Mutating a minibinder against an ImmA/IrrE family metallo-endopeptidase

The target, an ImmA/IrrE family metallo-endopeptidase from Bacteroidales, has this sequence: MIRQELNITVKGKKWHVTAFYPVTRYHVNEIMHTLRDLGCDGYSLKRAYMNLSTGQVNNGLTFSNFFSRESVVVFAMSTSPEQYFNLIVHELHHLSVHVAVANGLDLEGEETCYINGDIAQMMFPTIKRLICDCHDKDIDVKLEKHAT

The 77-residue binder starts as: MEAQTVNLEFIDEDQDVHFVIRRDGDRFLVTATITDDRGVREERRTFPSLAALRRYVESILGDDADIVIGNVREMLR

Folding the sequences together gives this model.
Amino acid sequence: MIRQELNITVKGKKWHVTAFYPVTRYHVNEIMHTLRDLGCDGYSLKRAYMNLSTGQVNNGLTFSNFFSRESVVVFAMSTSPEQYFNLIVHELHHLSVHVAVANGLDLEGEETCYINGDIAQMMFPTIKRLICDCHDKDIDVKLEKHAT
Amino acid sequence: MEAQTVNLEFIDEDQDVHFVIRRDGDRFLVTATITDDRGVREERRTFPSLAALRRYVESILGDDADIVIGNVREMLR
């Protein structure tokens, strides 16, 4: 799993994003800890746990705390590059809507569109590697080396 | 943007490697935190170029260094 932390600036104020890529059921506890730290509780936290613990492929999660201006985005394992790209677009739409609502932006306005595009661009160096991660021998060997 | 920082953590069963990389003038400041069964160690390094930074990250991550270097290039844009 890769954890990435990003900051964007919206109306002169910081918005923080934690992204988790690619996610299996074995990483659920770390993600749940992060969600709790952002103030995710009650029904939302239960739904997040049920969503992440199923081990479902092509699945994701976006949660935001509008007061702390922080979000978590989770991308589960995917069955194909095309499905992974679909998932990314899906979750980033949720994220950009959360940011737009929290900042009083027009959801159909250009500023909201640029926020979505800017986040996607910031994530793309990681996304690109994972989308183009062909199941070949050399990639598997490299991952095993880093696993020790 | 306020802080030009690459913050990436590679989490495996036996090892965690966390990179925090920022630009300081024409140099790269790197903090690598490596957690394994021997404990936690922190390496602080400064590199004069992207090529030098790549060699360091490759010594730890192998070809997965491309993810780190790609994010550093995006930070510099």

The site has two parts. The binder's first strand pairs with target Met1 to Glu5, near target Glu30, while its second helix lies against the target's helical surface from Gln121 to Arg129. Each effect described here rests on a computer's assessment of a predicted interface, so neither structures nor outcomes are measured. Residues belong to the binder unless assigned to the target.

With Met1 to Gln, Asp16 to Arg and Glu74 to Asn in place, the binder is predicted to outbind the starting design. On the second strand, Arg16 forms a salt bridge to target Glu30, which an aspartate could not offer. Helical Asn74 trades some packing for a hydrogen bond to the backbone of target Gln121, while Gln1 makes no lasting contact. All three carry forward, sharing the credit.

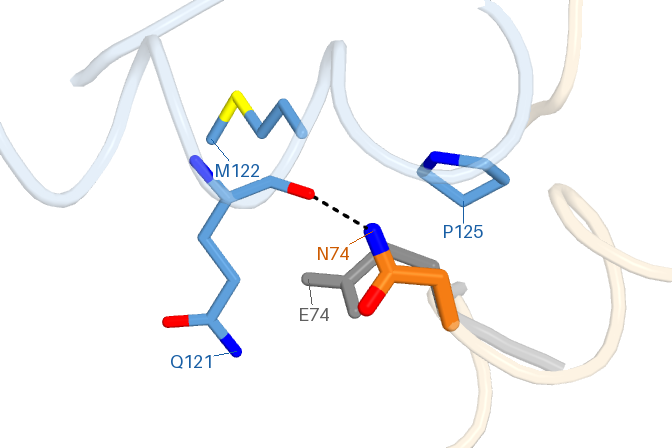
Glu74 to Asn beside target Gln121, Met122 and Pro125, with the old side chain gray, the new one orange and target residues blue. Here and below, any dashes link polar atoms that lie close in one sampled model; the description keeps to bonds found in a majority of the models.

Think of Asn7 to Ser, Leu8 to Gln and Gly70 to Gln as a large downgrade to predicted binding. Gln8 hydrogen-bonds to target Thr126, but Asn71 loses its bonds to that residue and target Gln4, suggesting competition between the amides. Ser7 stops packing on target Glu5, and Asp66 loses its salt bridge to target Arg129.

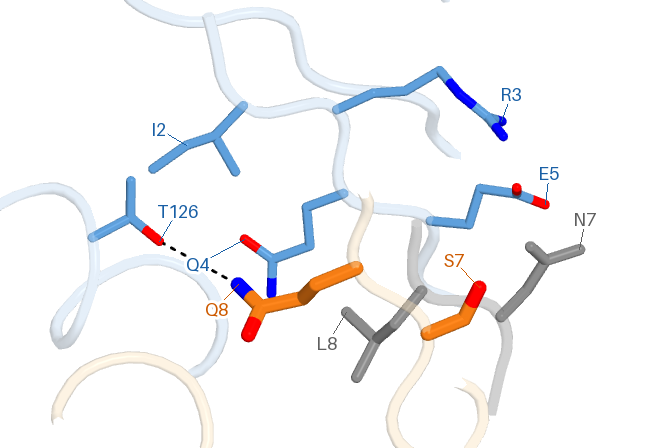
Leu8 to Gln and Asn7 to Ser, with target Gln4, Glu5 and Thr126.

The mutant carrying Glu9 to Ala, Ile11 to Arg and Asp64 to Met is expected to bind far less tightly than the best design so far. Ala9 removes a like charge near target Glu30, and Arg11 bridges to that glutamate. However, Ile11's packing on target Met1 and Asp64's salt bridge to target Arg129 both vanish, perhaps outweighing those gains.

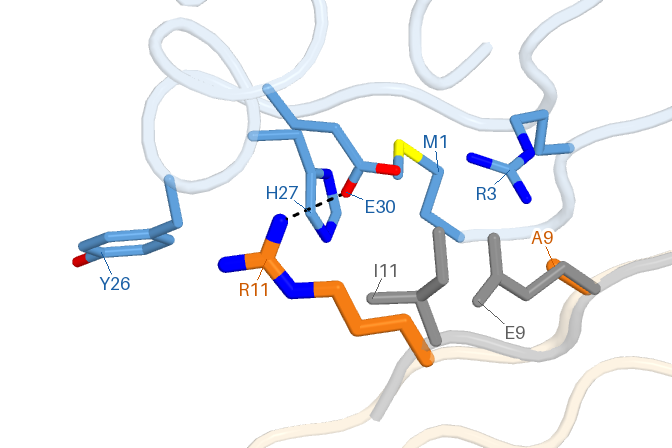
Glu9 to Ala and Ile11 to Arg, with target Met1, Arg3 and Glu30.

Set Asn7 to His, Leu8 to Ile and Asp63 to Trp against the best design so far, and the predicted advantage stays with the existing design. His7 keeps the strand pairing but no longer packs on target Glu5, and branched Ile8 shifts from target Gln4 to Ile2. Trp63 adds contact with target Lys137, apparently without compensating.

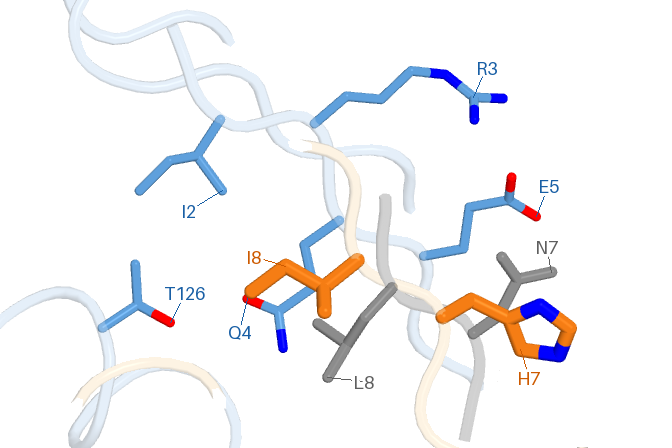
Leu8 to Ile and Asn7 to His, with target Ile2, Gln4 and Glu5.

With Ile67 to Tyr and Asn74 to Phe, predicted binding falls far behind, and no reliable complex emerges. Ile67 had nestled against target Ile2, Thr126 and Arg129, where a ring may be too bulky. Phenylalanine also cannot supply Asn74's side-chain hydrogen bond.

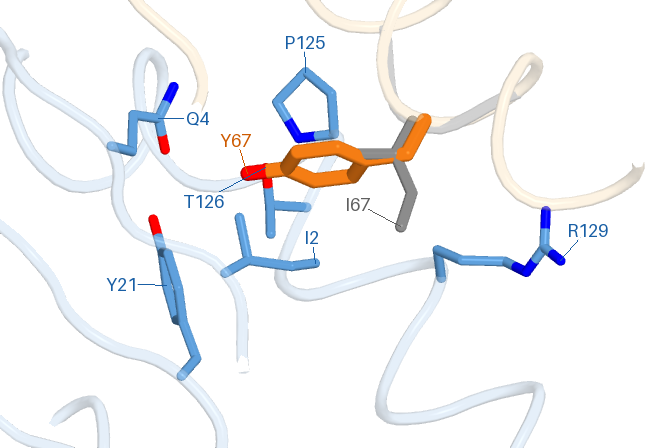
Ile67 to Tyr laid onto the earlier pose, with target Ile2, Thr126 and Arg129.

Consider Ala3 to Gln and Arg73 to Glu an upgrade to predicted binding. In the opening loop, the longer Gln3 reaches target Met122. Gln1 now settles against target Ile8 and Asp118 and hydrogen-bonds to the backbone of target Thr9. Position 73 has no lasting target contact before or after, so the anchored loop is the likelier explanation, though unisolated. Both mutations join the best design so far.

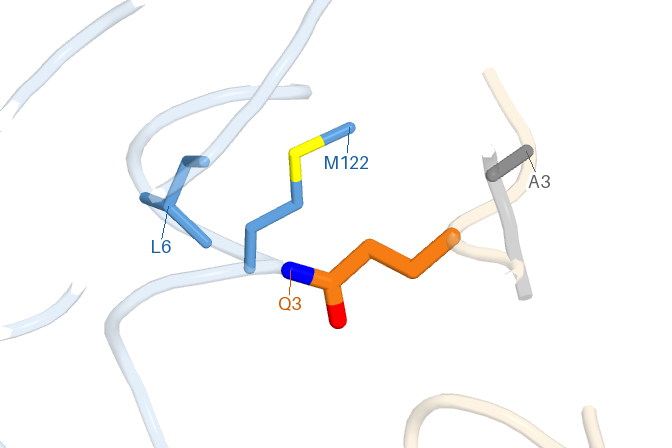
Ala3 to Gln, with target Leu6 and Met122.

The mutant with Asp12 to Glu, Phe28 to Leu and Leu29 to Ala is expected to bind about as tightly as the best design so far. Glu12, in a loop, only grazes target Met1, and the two third-strand positions stay out of the interface. None is kept.

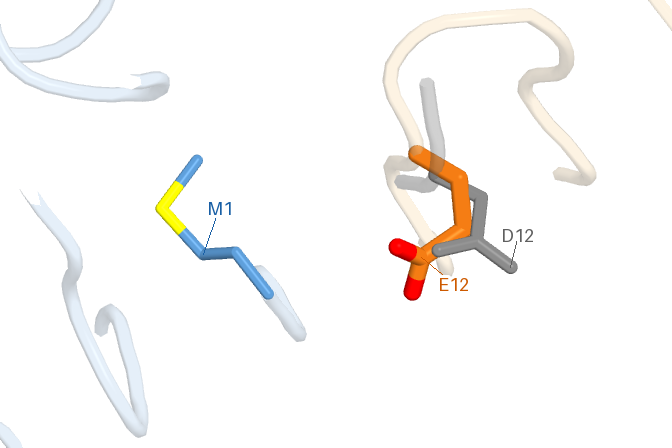
Asp12 to Glu, with target Met1.

Comparing Glu2 to Lys, Arg23 to Pro and Ile67 to Val with the best design so far gives a predicted tie, so nothing carries forward. Valine, one carbon smaller, still packs on target Ile2, Thr126 and Arg129. The other two positions have no lasting target contact.

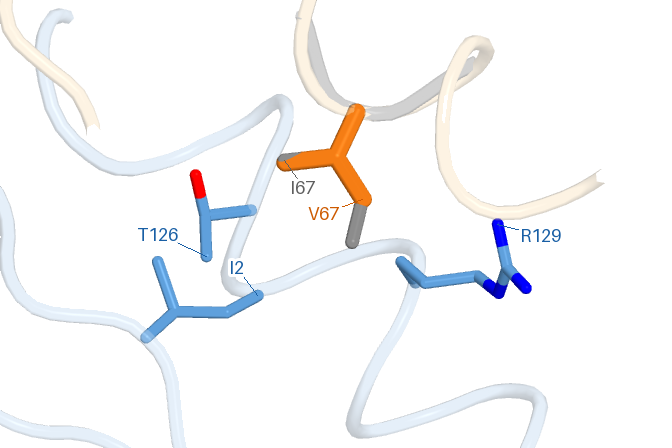
Ile67 to Val, with target Ile2, Thr126 and Arg129.

With Asp12 to Glu and Asp66 to Ala, the modelled binder underperforms the best design so far. Glu12 was tolerated earlier, so suspicion falls on Asp66. It only brushed target Arg129 by this stage, but its charge may still help. Gln1 and Gln3 also lose packing on target Asp118 and Met122, respectively.

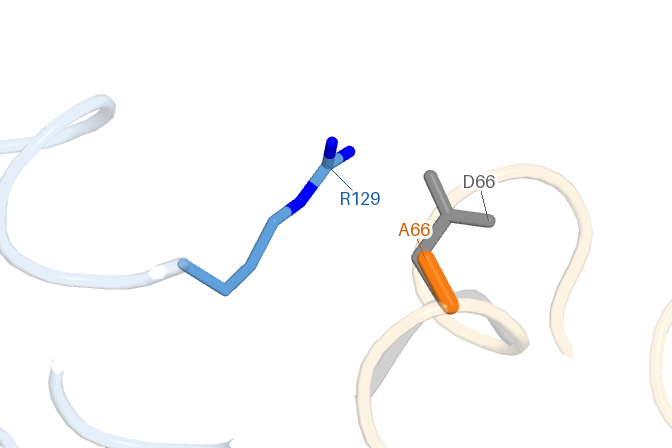
Asp66 to Ala, with target Arg129.

Asn7 to Arg and Arg16 to Asn amount to a steep downgrade in predicted binding. Arg7 preserves the contacts with target Glu5, but neutral Asn16 gives up the salt bridge to target Glu30, a plausible cost. Gln1 also loses several of its target contacts.

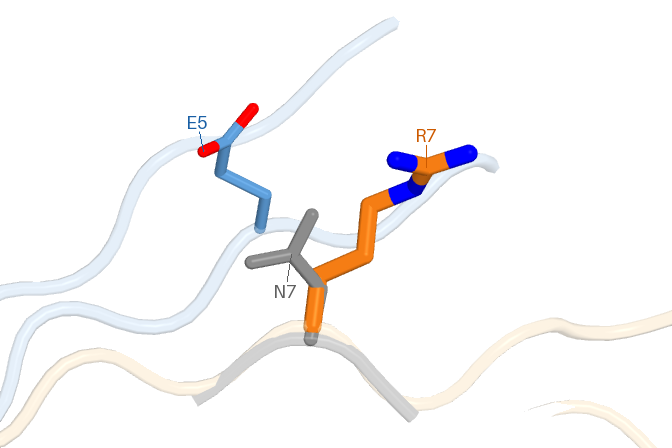
Asn7 to Arg, with target Glu5.

The mutant combining Glu9 to Asp, Phe10 to Met and Glu13 to Ser is predicted to bind much less tightly, with no dependable placement. Glu9's backbone had paired with target Arg3, and Phe10 had packed on target Ile2. Aspartate is a poor strand former and methionine lacks a flat ring, so either could unsettle this strand.

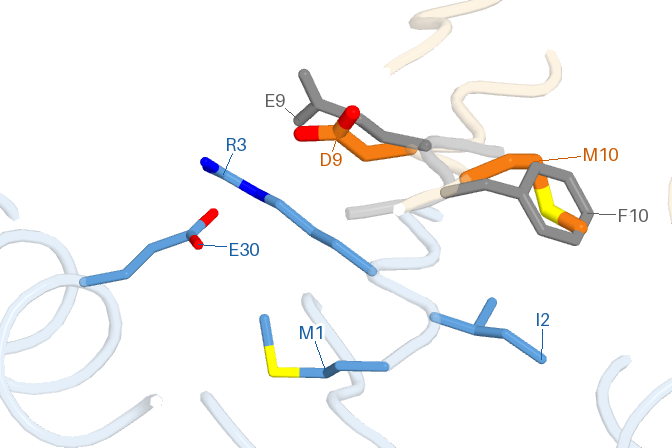
Glu9 to Asp and Phe10 to Met, with target Ile2, Arg3 and Glu30.

Phe10 to Gln and Gly70 to Gln versus the best design so far is, in prediction, a wide advantage to the existing design. The mutant cannot be placed with confidence. A polar amide is probably a poor partner for target Ile2, and Gln70 adds bulk beside target Pro125, although an earlier Gln70 mutant still docked.

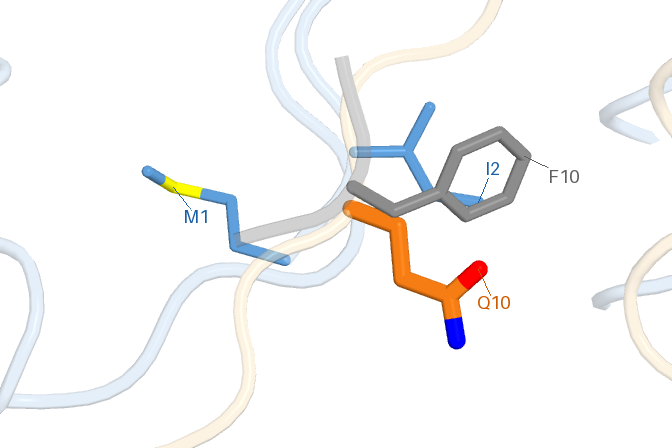
Phe10 to Gln laid onto the earlier pose, with target Met1 and Ile2.

With Asp12 to Glu, Val20 to Ile and Ile67 to Val, the binder appears in the model to match the best design so far, which stays. Val67 again retains its three target partners, Glu12 skims target Met1, and Ile20 on the second strand lies outside the interface.

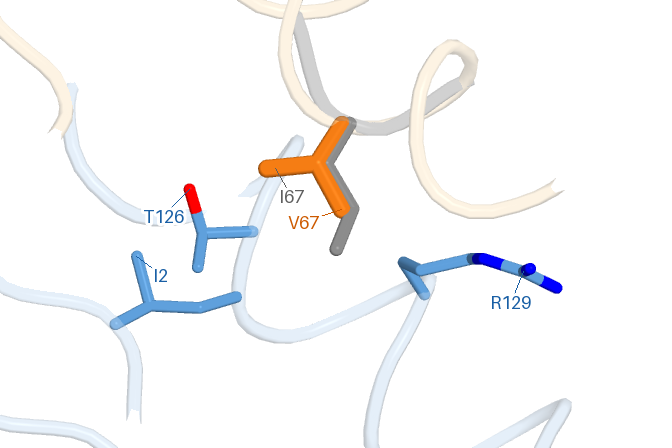
Ile67 to Val, with target Ile2, Thr126 and Arg129.

Think of Glu2 to Lys, Asp37 to Ala and Ile67 to Val as neutral for predicted binding. Neither loop position holds the target, and Val67 packs as isoleucine did, suggesting that either branched hydrophobic residue suffices. These are not kept.

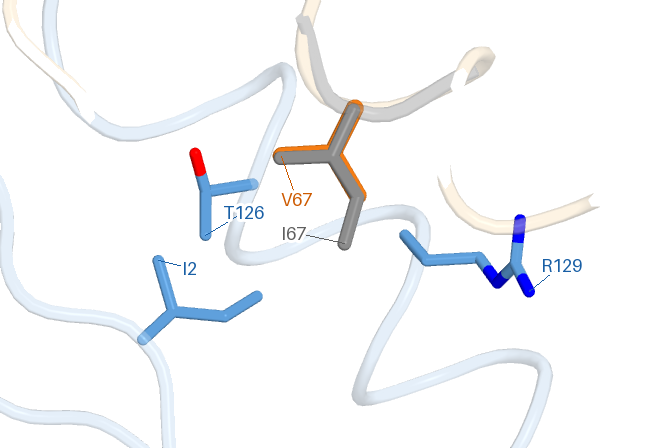
Ile67 to Val beside target Ile2, Thr126 and Arg129.

The mutant bearing Gln1 to Phe, Phe10 to Gln and Asn74 to Gln is expected to bind far more weakly and yields no trustworthy complex. Phe1 cannot reproduce Gln1's side-chain hydrogen bonding, Gln10 again removes the ring beside target Ile2, and Gln74 lengthens the side chain that bonded to target Gln121. Any could contribute.

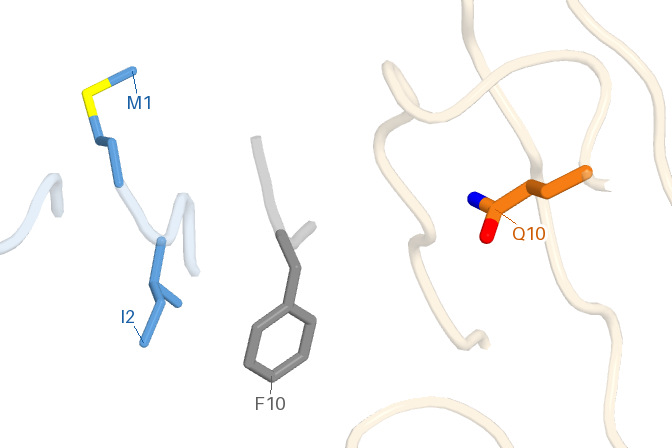
Phe10 to Gln overlaid on the earlier pose, with target Met1 and Ile2.

Weigh Asn7 to Met, Asp64 to Glu and Asn71 to Gln against the best design so far, and the prediction favors the existing design. Met7 keeps its contacts, but Glu64 loses the salt bridge to target Arg129, which Asp63 takes up. Gln71 still bonds to target Gln4 but exchanges target Thr126 for the backbone of target Met122. Side-chain length seems to matter even when the chemistry is conserved.

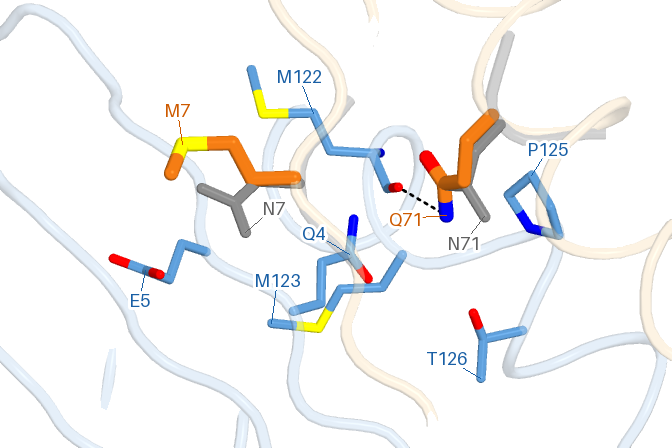
Asn71 to Gln and Asn7 to Met, with target Gln4, Glu5, Met122 and Thr126.

With Phe10 to Ile and Asn71 to Tyr, predicted binding drops sharply and the placement becomes unreliable. Isoleucine is hydrophobic but may not cover target Ile2 as the ring did. Tyrosine is probably too large for the spot where Asn71 links target Gln4 and Thr126.

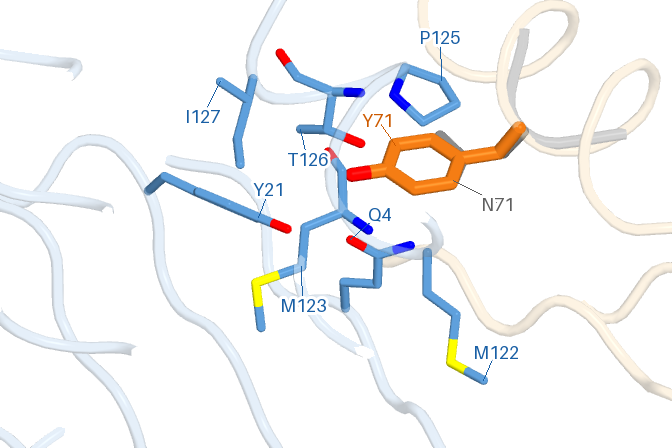
Asn71 to Tyr laid onto the earlier pose, with target Gln4, Pro125 and Thr126.

The best design overall carries Met1 to Gln, Ala3 to Gln, Asp16 to Arg, Arg73 to Glu and Glu74 to Asn. It is predicted to bind far better than the start, with a confidently modelled interface. Its sequence is: QEQQTVNLEFIDEDQRVHFVIRRDGDRFLVTATITDDRGVREERRTFPSLAALRRYVESILGDDADIVIGNVENMLR

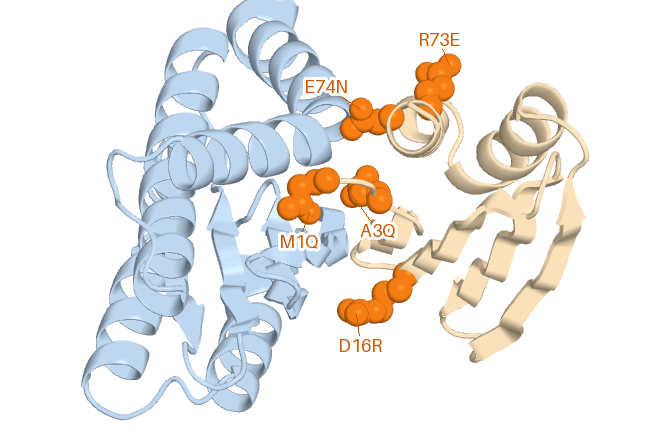
The final complex, with the target pale blue, the binder pale orange and side chains that differ from the start as orange spheres.

For this target, the predictions favor a strand paired through binder positions 7, 9 and 11, with Asn7 on target Glu5, Leu8 on target Gln4, Phe10 on target Ile2 and Ile11 on target Met1. Every mutant replacing Phe10 lacks a reliable placement, though none changes it alone. Glutamines at 1 and 3 appear to extend the interface toward target Thr9 and Met122, and Arg16 complements target Glu30.

On the helix, the predictions favor aspartates at 64 and 66 near target Arg129, isoleucine or valine at 67, and short amides at 71 and 74 for hydrogen bonding. They argue against aromatic rings at 67, 71 or 74, a polar residue at 8 or 10, and giving up the charge at 16 or 64. Because mutations come in groups, these preferences remain inferences.